# Side-chain changes in a minibinder against ribosomal protein uL10

The target is the large ribosomal subunit protein uL10 from Francisella tularensis subsp. tularensis.

Target sequence: MALRIEDKKAIVAEVAEQVSSALSAAVADYRGLTVNEMTSLRKQARESGVYLRVVRNNLARLAIKGTEFECLADALKGPLVLALSKDEPGAAAKLFKNFQKDHNAFEVKNLAMSGELFGPEKLDDFAKLPTREEALATLLNVMQAPVTKFVRTLNEIPSQAVRVFAAVGDSK

Starting binder sequence: SLEERIVAGLKRFIEIVEEMKAKGEGDSPEARLIFATMAAIAKQAVREVESEEAKELYREYMRLIAQ

Structure prediction before any mutation:
């Protein structure tokens, strides 16, 4: 369906708002998925707190311009679905990893986080990213660790094992 | 306070990246993923407070890892 200019502006504005608050992004080639498979992906995205959108590449480029996800612009080639992690940085990658396992036609093309573009080989690494509680605990405990130990900790965090004190209080 | 602890953690993140770069360890694919991961952690932490200092430290961190 052809879009009017006002509809295109609304889509760009919506996607830009989501991108500005996102923690990570992934793009995948969804060609070959049936309507039922795509519906399943959308359902799983909603359940995981992932913003999922098939967006024309020209509109997506406008939405990511000036953001830390602008690095995705060169990866926006061909029909792609965009997934944005909103609350948990690994959510989009977990969604795509699990879906790709069950749906051979679905191919992750790129991931992006914090201004850096990554290839699909980093999908597993993105899926292991710390949860919100783990992230806060990691930052709040960083003063106590030498650089070498801190870097090792980040490389070795299982999603559940770093359950440090999640309460961020007014304590001194 | 929570704000003071987040600010201190962000300053430490900056020190960690500076130390790794000074050792010549800042350019590998592994280091880049570590820096991006730390940036995502910092972004989440800054959301927890209304602190212009924390926001500015986050921006400083982002400029540092973009180098």
């Amino acid at each position: 369906m052809a879009l009017r200019i006002e509809d295109k502006k609304a889509i760009v504005a919506e996607v830009a708002e989501q991108v500005s608050s996102a923690l990570s992004a992934a793009v995948a080639d969804y060609r070959g998925l049936t309507v039922n498979e795509m519906t399943s992906l959308r359902k799983q995205a909603r359940e995981s707190g992932v913003y999922l959108r098939v967006v024309r590449n020209n509109l997506a480029r406008l939405a990511i311009k000036g953001t830390e996800f602008e690095c995705l612009a060169d990866a926006l080639k061909g029909p792609l679905v965009l997934a944005l992690s909103k609350d948990e940085p690994g959510a989009a990658a977990k969604l795509f990893k699990n879906f790709q396992k069950d749906h051979n036609a679905f191919e992750v093309k790129n991931l992006a986080m914090s201004g850096e573009l990554f290839g699909p080989e980093k999908l597993d690494d993105f899926a292991k990213l710390p949860t919100r509680e783990e992230a806060l605990a990691t930052l709040l405990n960083v003063m106590q660790a030498p650089v070498t130990k801190f870097v090792r900790t980040l490389n070795e965090i299982p999603s559940q094992a770093v359950r440090v004190f999640a309460a961020v209080g007014d304590s001194k | 306070s929570l704000e003071e602890r987040i600010v201190a953690g962000l300053k430490r993140f900056i020190e960690i990246v500076e130390e790794m770069k000074a050792k010549g360890e800042g350019d590998s694919p592994e280091a880049r993923l570590i820096f991006a991961t730390m940036a995502a952690i910092a972004k989440q932490a800054v959301r927890e407070v209304e602190s212009e200092e924390a926001k500015e430290l986050y921006r400083e961190y982002m400029r540092l890892i973009a180098q």

However plausible they look, all structures and binding effects here are computed predictions, not measurements.

## 1. Mutant I41L

Here I41L lowers predicted binding relative to the starting design. On the binder's second helix, I41 rests against target P130, A135 and T138, and leucine reaches the same residues, so the contacts alone do not explain the loss. The side chains are equal in size but branch at different carbons, which suggests that shape matters here. I41 stays.

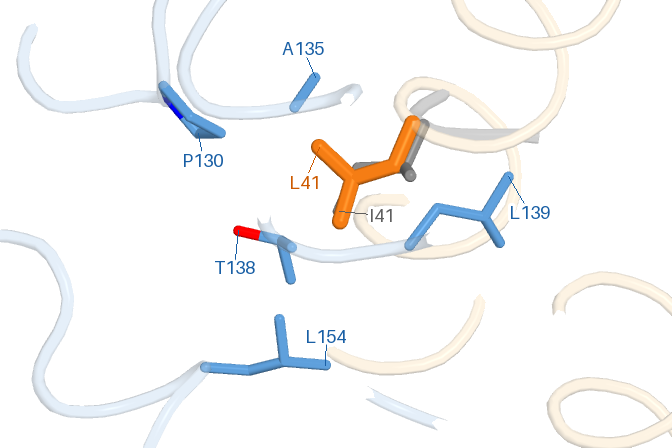
I41L near target P130, A135 and T138, with the old side chain in gray, the new one in orange and target residues in blue. The close-ups each come from a single predicted structure, whose polar contacts are dashed; the text follows the consensus of the predictions, so the two can differ.

## 2. Mutant E48W

In brief, the prediction for E48W is far worse. Binder E48, on helix 2, forms a salt bridge with target R132 and lies against target L136. Tryptophan removes the negative charge and adds a bulky ring, and either could be responsible. The mutant cannot be placed reliably on the target, so its contacts are unknown. E48 is retained.

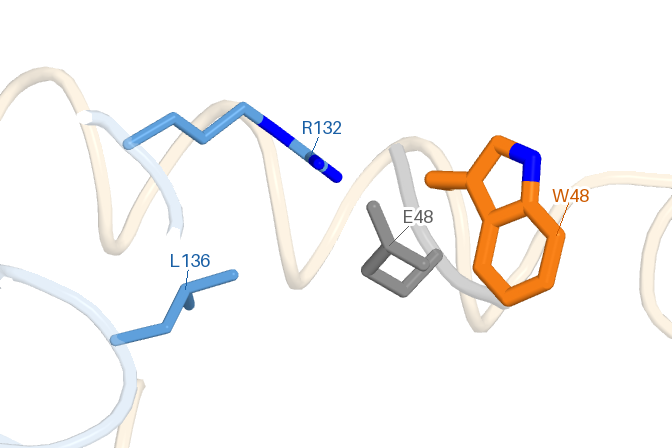
E48W shown with target R132 and L136.

## 3. Mutant I16M and A36G

When I16M and A36G are introduced, the modelled complex is weaker. On helix 1, methionine keeps the contacts of I16 with target V147 and F150 and adds V142. On helix 2, glycine preserves the backbone hydrogen bond to target S114 but loses alanine's contacts with target M113 and F118. Binder A40 also parts from M113. The missing methyl group is a likely cause, although the pair does not isolate it. Neither mutation is kept.

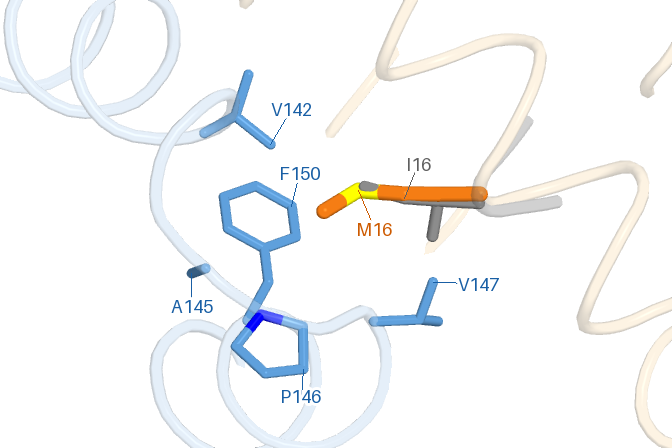
I16M beside target V142, V147 and F150.

## 4. Mutant A36Y and M62K

After A36Y and M62K, the predicted interface is plausibly less stable. Tyrosine still touches target F118 and hydrogen-bonds to E116, but gives up alanine's contact with target M113 and its backbone bond to S114. On helix 3, lysine exchanges methionine's contact with target S114 for a salt bridge to target E68. Binder R32 and A40 lose contacts too, so the large ring may disturb its surroundings. The starting sequence remains the best design so far.

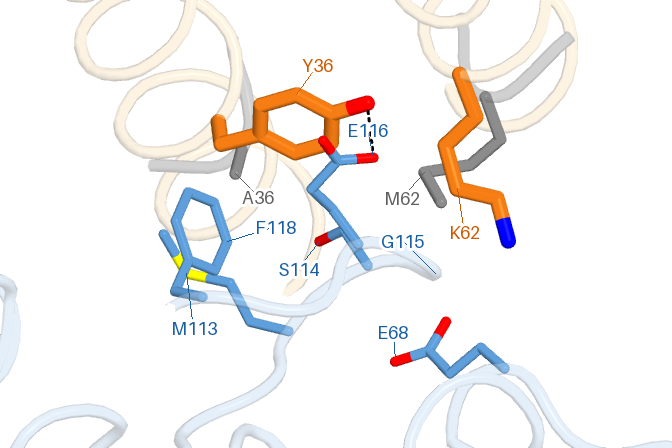
A36Y and M62K among target E68, M113, S114, E116 and F118.

## 5. Mutant I34N and A40T

As a result of I34N and A40T, both on helix 2, predicted affinity is gained. I34 merely touches target N155, whereas asparagine hydrogen-bonds to it and also meets target L154. Threonine keeps alanine's contact with target M113, and binder Q44 now reaches target A135. Giving the target's asparagine a polar partner makes chemical sense, but either mutation could account for the gain. Both are carried forward.

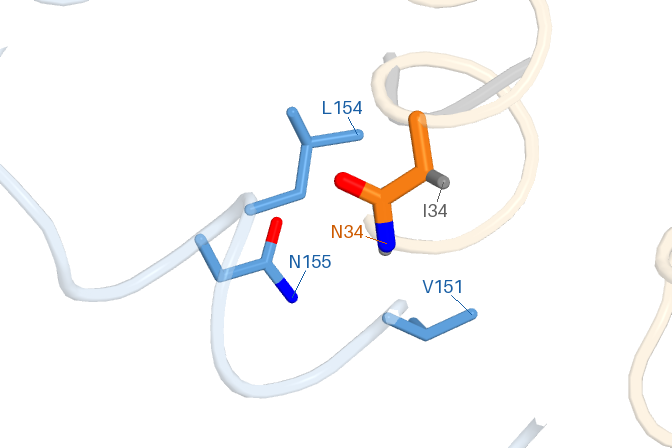
I34N next to target V151, L154 and N155.

## 6. Mutant I6F and K43A

Here I6F and K43A keep computed binding about level with the best design so far. On helix 1, phenylalanine retains the contacts of I6 with target L136 and L139 and adds L140. On helix 2, alanine loses lysine's salt bridge to target E68 and its hydrogen bond to the backbone of target A22, and only grazes L23. A hydrophobic gain may offset a polar loss, or both may matter little. Neither mutation is adopted.

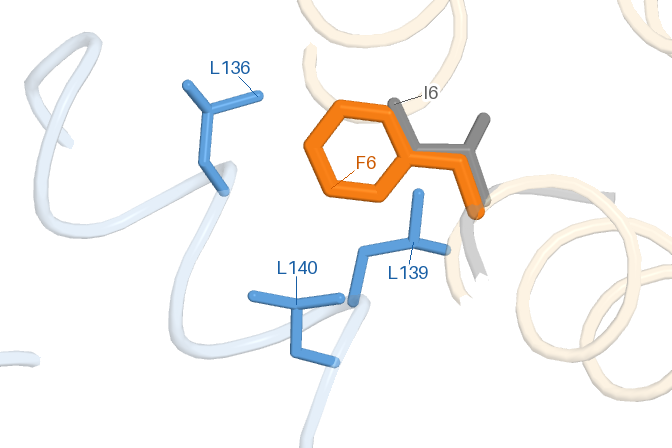
I6F alongside target L136, L139 and L140.

## 7. Mutant L33W

In a word, the prediction for L33W is better. In the best design so far, this helix 2 leucine touches target F118 and D125. Tryptophan holds those contacts and extends to target M113, K122, F126 and L129. Its broad indole ring probably covers a largely nonpolar patch that leucine is too small to span. Since the mutation stands alone, the gain belongs to it, and W33 is carried forward.

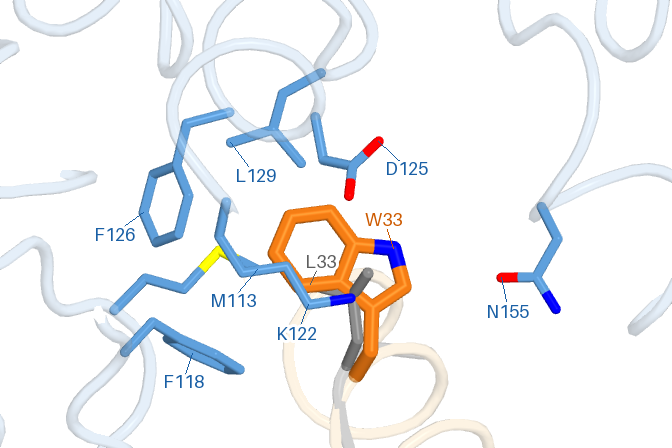
L33W with target M113, F118, K122, D125, F126 and L129.

## 8. Mutant A39G

When A39G is introduced, the complex is predicted to be tighter. Alanine and glycine at this helix 2 position both just brush target S114, so the contacts offer no explanation. Glycine usually destabilizes a helix, which makes the result a poor basis for a general rule. G39 joins W33, N34 and T40 in the best design so far.

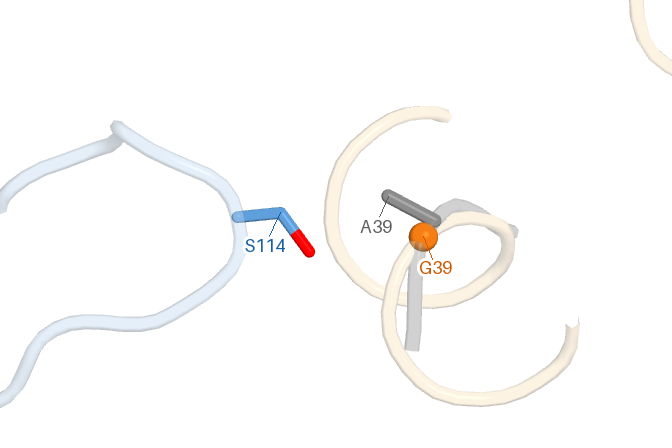
A39G near target S114.

## 9. Mutant L10V

The modelled interface after L10V is plausibly as stable as before. Both side chains reach target L139 from helix 1. The shorter valine seems sufficient for this hydrophobic contact but brings no advantage, and L10 stays.

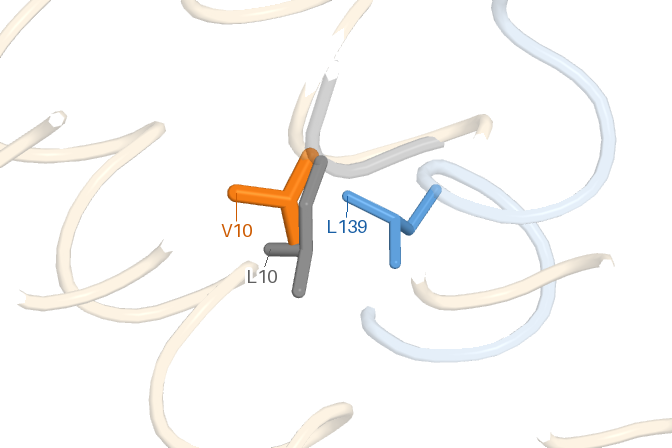
L10V beside target L139.

## 10. Mutant N34I and Q44M

With N34I and Q44M, predicted affinity is neither clearly gained nor lost. Isoleucine touches target V151 and N155 but cannot make asparagine's hydrogen bonds to their backbone. Further along helix 2, methionine keeps glutamine's contacts with target L23, P89 and A135 and adds R132. The changes may compensate for each other, or binder N34 may matter less than its hydrogen bonds suggest. Neither mutation is kept.

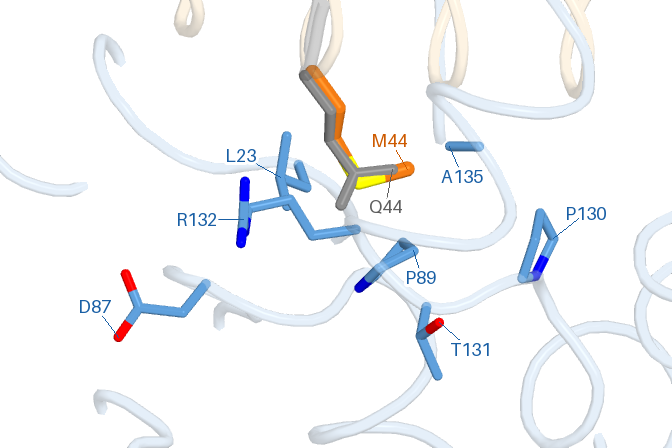
Q44M among target L23, P89, R132 and A135.

## 11. Mutant R12P

Here R12P keeps expected binding roughly steady. Proline, like arginine, lies against target V142 and M143, so the positive charge appears dispensable. Binder L2 loses its contact with target L140, and binder R32 its salt bridge to target E116. Proline normally strains a helix, and the contacts do not explain why helix 1 tolerates it. R12 is retained.

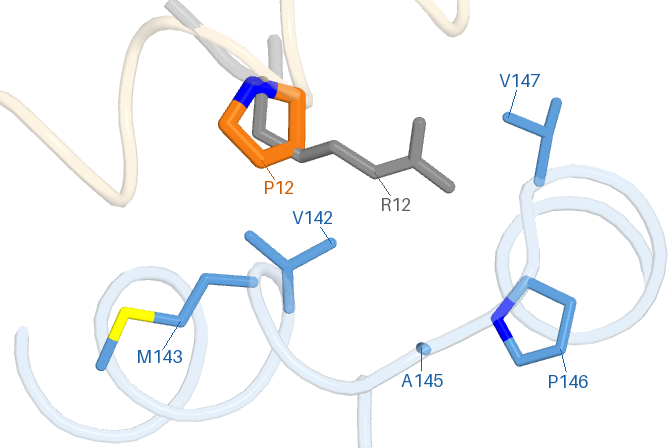
R12P next to target V142 and M143.

## 12. Mutant M62S

Summed up in a word, the predicted effect of M62S is neutral. Methionine reaches from helix 3 to target E68 and S114, while the short serine makes no lasting contact with the target. This suggests that position 62 is peripheral and contributes little. The best design so far is unchanged.

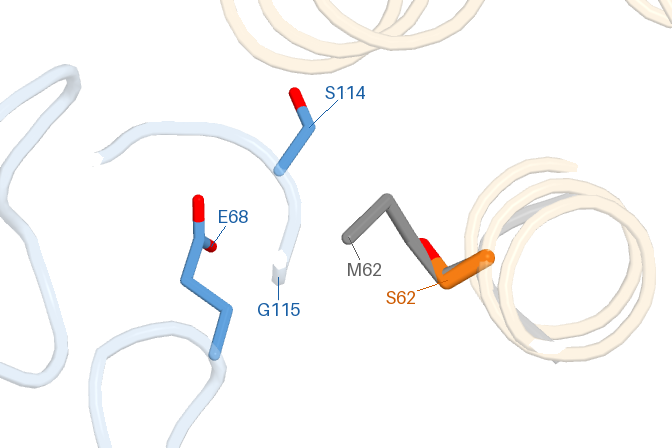
M62S shown with target E68, S114 and G115.

## 13. Mutant R12Y and T40W

When R12Y and T40W are introduced, the computed complex is far weaker. Tyrosine keeps arginine's contacts, adds target Q144 and hydrogen-bonds to the backbone of target M143. Tryptophan retains threonine's contacts with target M113 and S114 and reaches P89, L129, P130 and A135 as well.

Elsewhere, however, binder I6 and L10 lose target L139, and binder T37 loses target L129. The bulky W40 may wedge the surfaces apart, although a role for Y12 cannot be excluded. Both mutations are dropped.

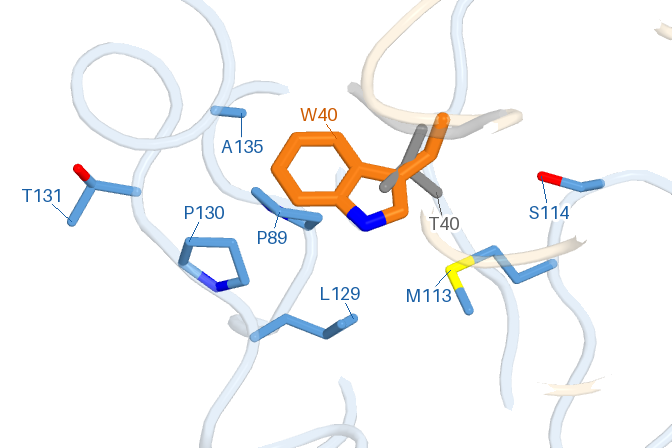
T40W among target P89, M113, L129, P130 and A135.

## 14. Mutant I16V

After I16V, the predicted interface is plausibly about as stable as before. Valine, one carbon shorter, holds target V147 but no longer reaches target F150. Binder F13 and M38 also contact that ring, which may be why the loss is tolerated. I16 stays.

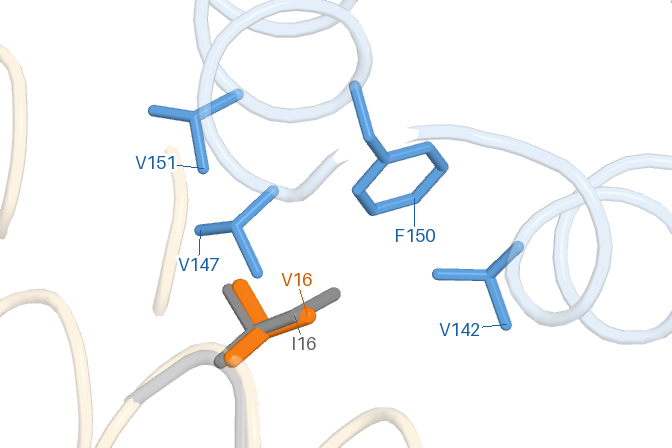
I16V near target V147 and F150.

## 15. Mutant A36V

As a result of A36V, predicted affinity falls. Valine keeps alanine's contacts with target M113 and F118 and the backbone bond to S114, and it also presses against target S114 and E116. Yet binder R32 loses target E116, and binder T37 loses target L129. The branched side chain probably crowds a close approach between the proteins. Together with the paired glycine and tyrosine mutants, this suggests a space sized for a methyl group. A36 is retained.

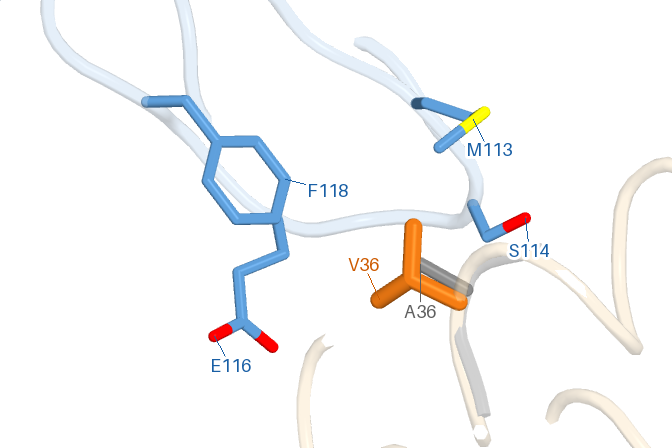
A36V beside target M113, S114, E116 and F118.

## 16. Mutant F13Y and Q44Y

Here F13Y and Q44Y sharply lower predicted binding. On helix 1, Y13 meets target L139, V142 and F150 just as phenylalanine does, but brings a hydroxyl into nonpolar surroundings. Y44 keeps glutamine's contacts, adds target R132 and hydrogen-bonds to the backbone of target D87. Binder T37 and T40 part from target L129 and M113, respectively. An unpaired hydroxyl at position 13 or excess bulk at 44 could be at fault, and neither mutation is kept.

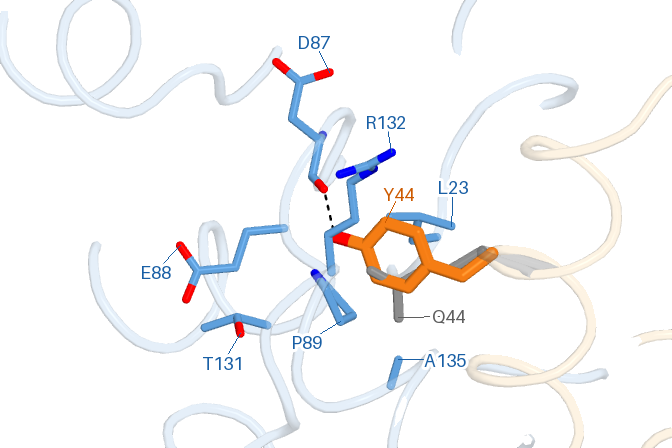
Q44Y with target L23, D87, P89, R132 and A135.

## 17. Mutant W33Y and M62K

In a word, the prediction for W33Y with M62K is neutral. Tyrosine covers most of the patch that tryptophan does, losing target L129 but hydrogen-bonding to the backbone of target D125. Lysine gives up methionine's contact with target S114 and only skims E68. Given the tolerance of position 62 to serine, the simplest reading is that either aromatic ring serves at position 33. Neither mutation is adopted.

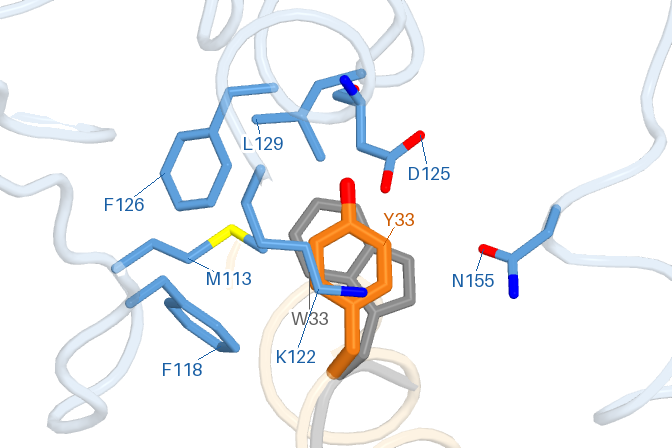
W33Y among target M113, F118, D125, F126 and L129.

## What the target wants from a binder

The best design overall is mutant 8, which carries L33W, I34N, A39G and A40T. It is predicted to bind far better than the starting design, and its interface is modelled with confidence.

Final binder sequence: SLEERIVAGLKRFIEIVEEMKAKGEGDSPEARWNFATMGTIAKQAVREVESEEAKELYREYMRLIAQ

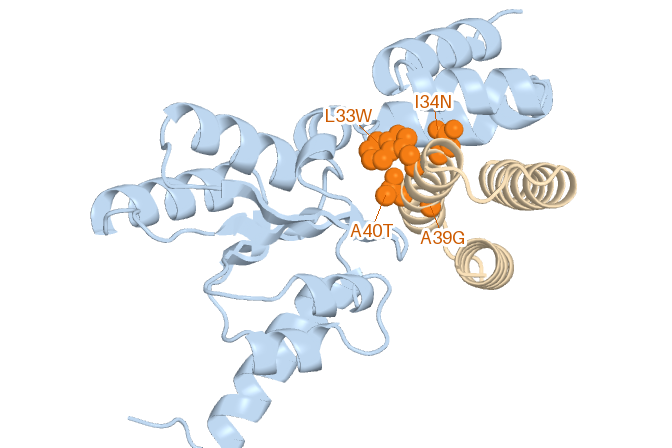
The whole final complex, with the target in pale blue, the binder in pale orange and the side chains that differ from the start as orange spheres.

The predictions favor an interface carried by helices 1 and 2. On helix 1, nonpolar I6, L10, F13, I16 and M20 follow the helical surface formed by target L139, V142, V147, F150 and V151, with valine tolerated at position 10 or 16.

On helix 2, they favor a large aromatic residue at 33 for the patch around target F118 and F126, alanine at 36, isoleucine over leucine at 41, and glutamate at 48 opposite target R132. Glycine at 39 helps for unclear reasons, while N34 and T40 are supported only as a pair. Binder positions 12 and 62 appear less demanding.

The predictions argue against enlarging binder A36 or replacing E48 with tryptophan. Glycine at 36, tryptophan at 40 and tyrosine at 13 or 44 are also suspect, though each appears only alongside another mutation. Extra contacts alone are a poor guide, since a larger side chain can gain them while its neighbors lose theirs.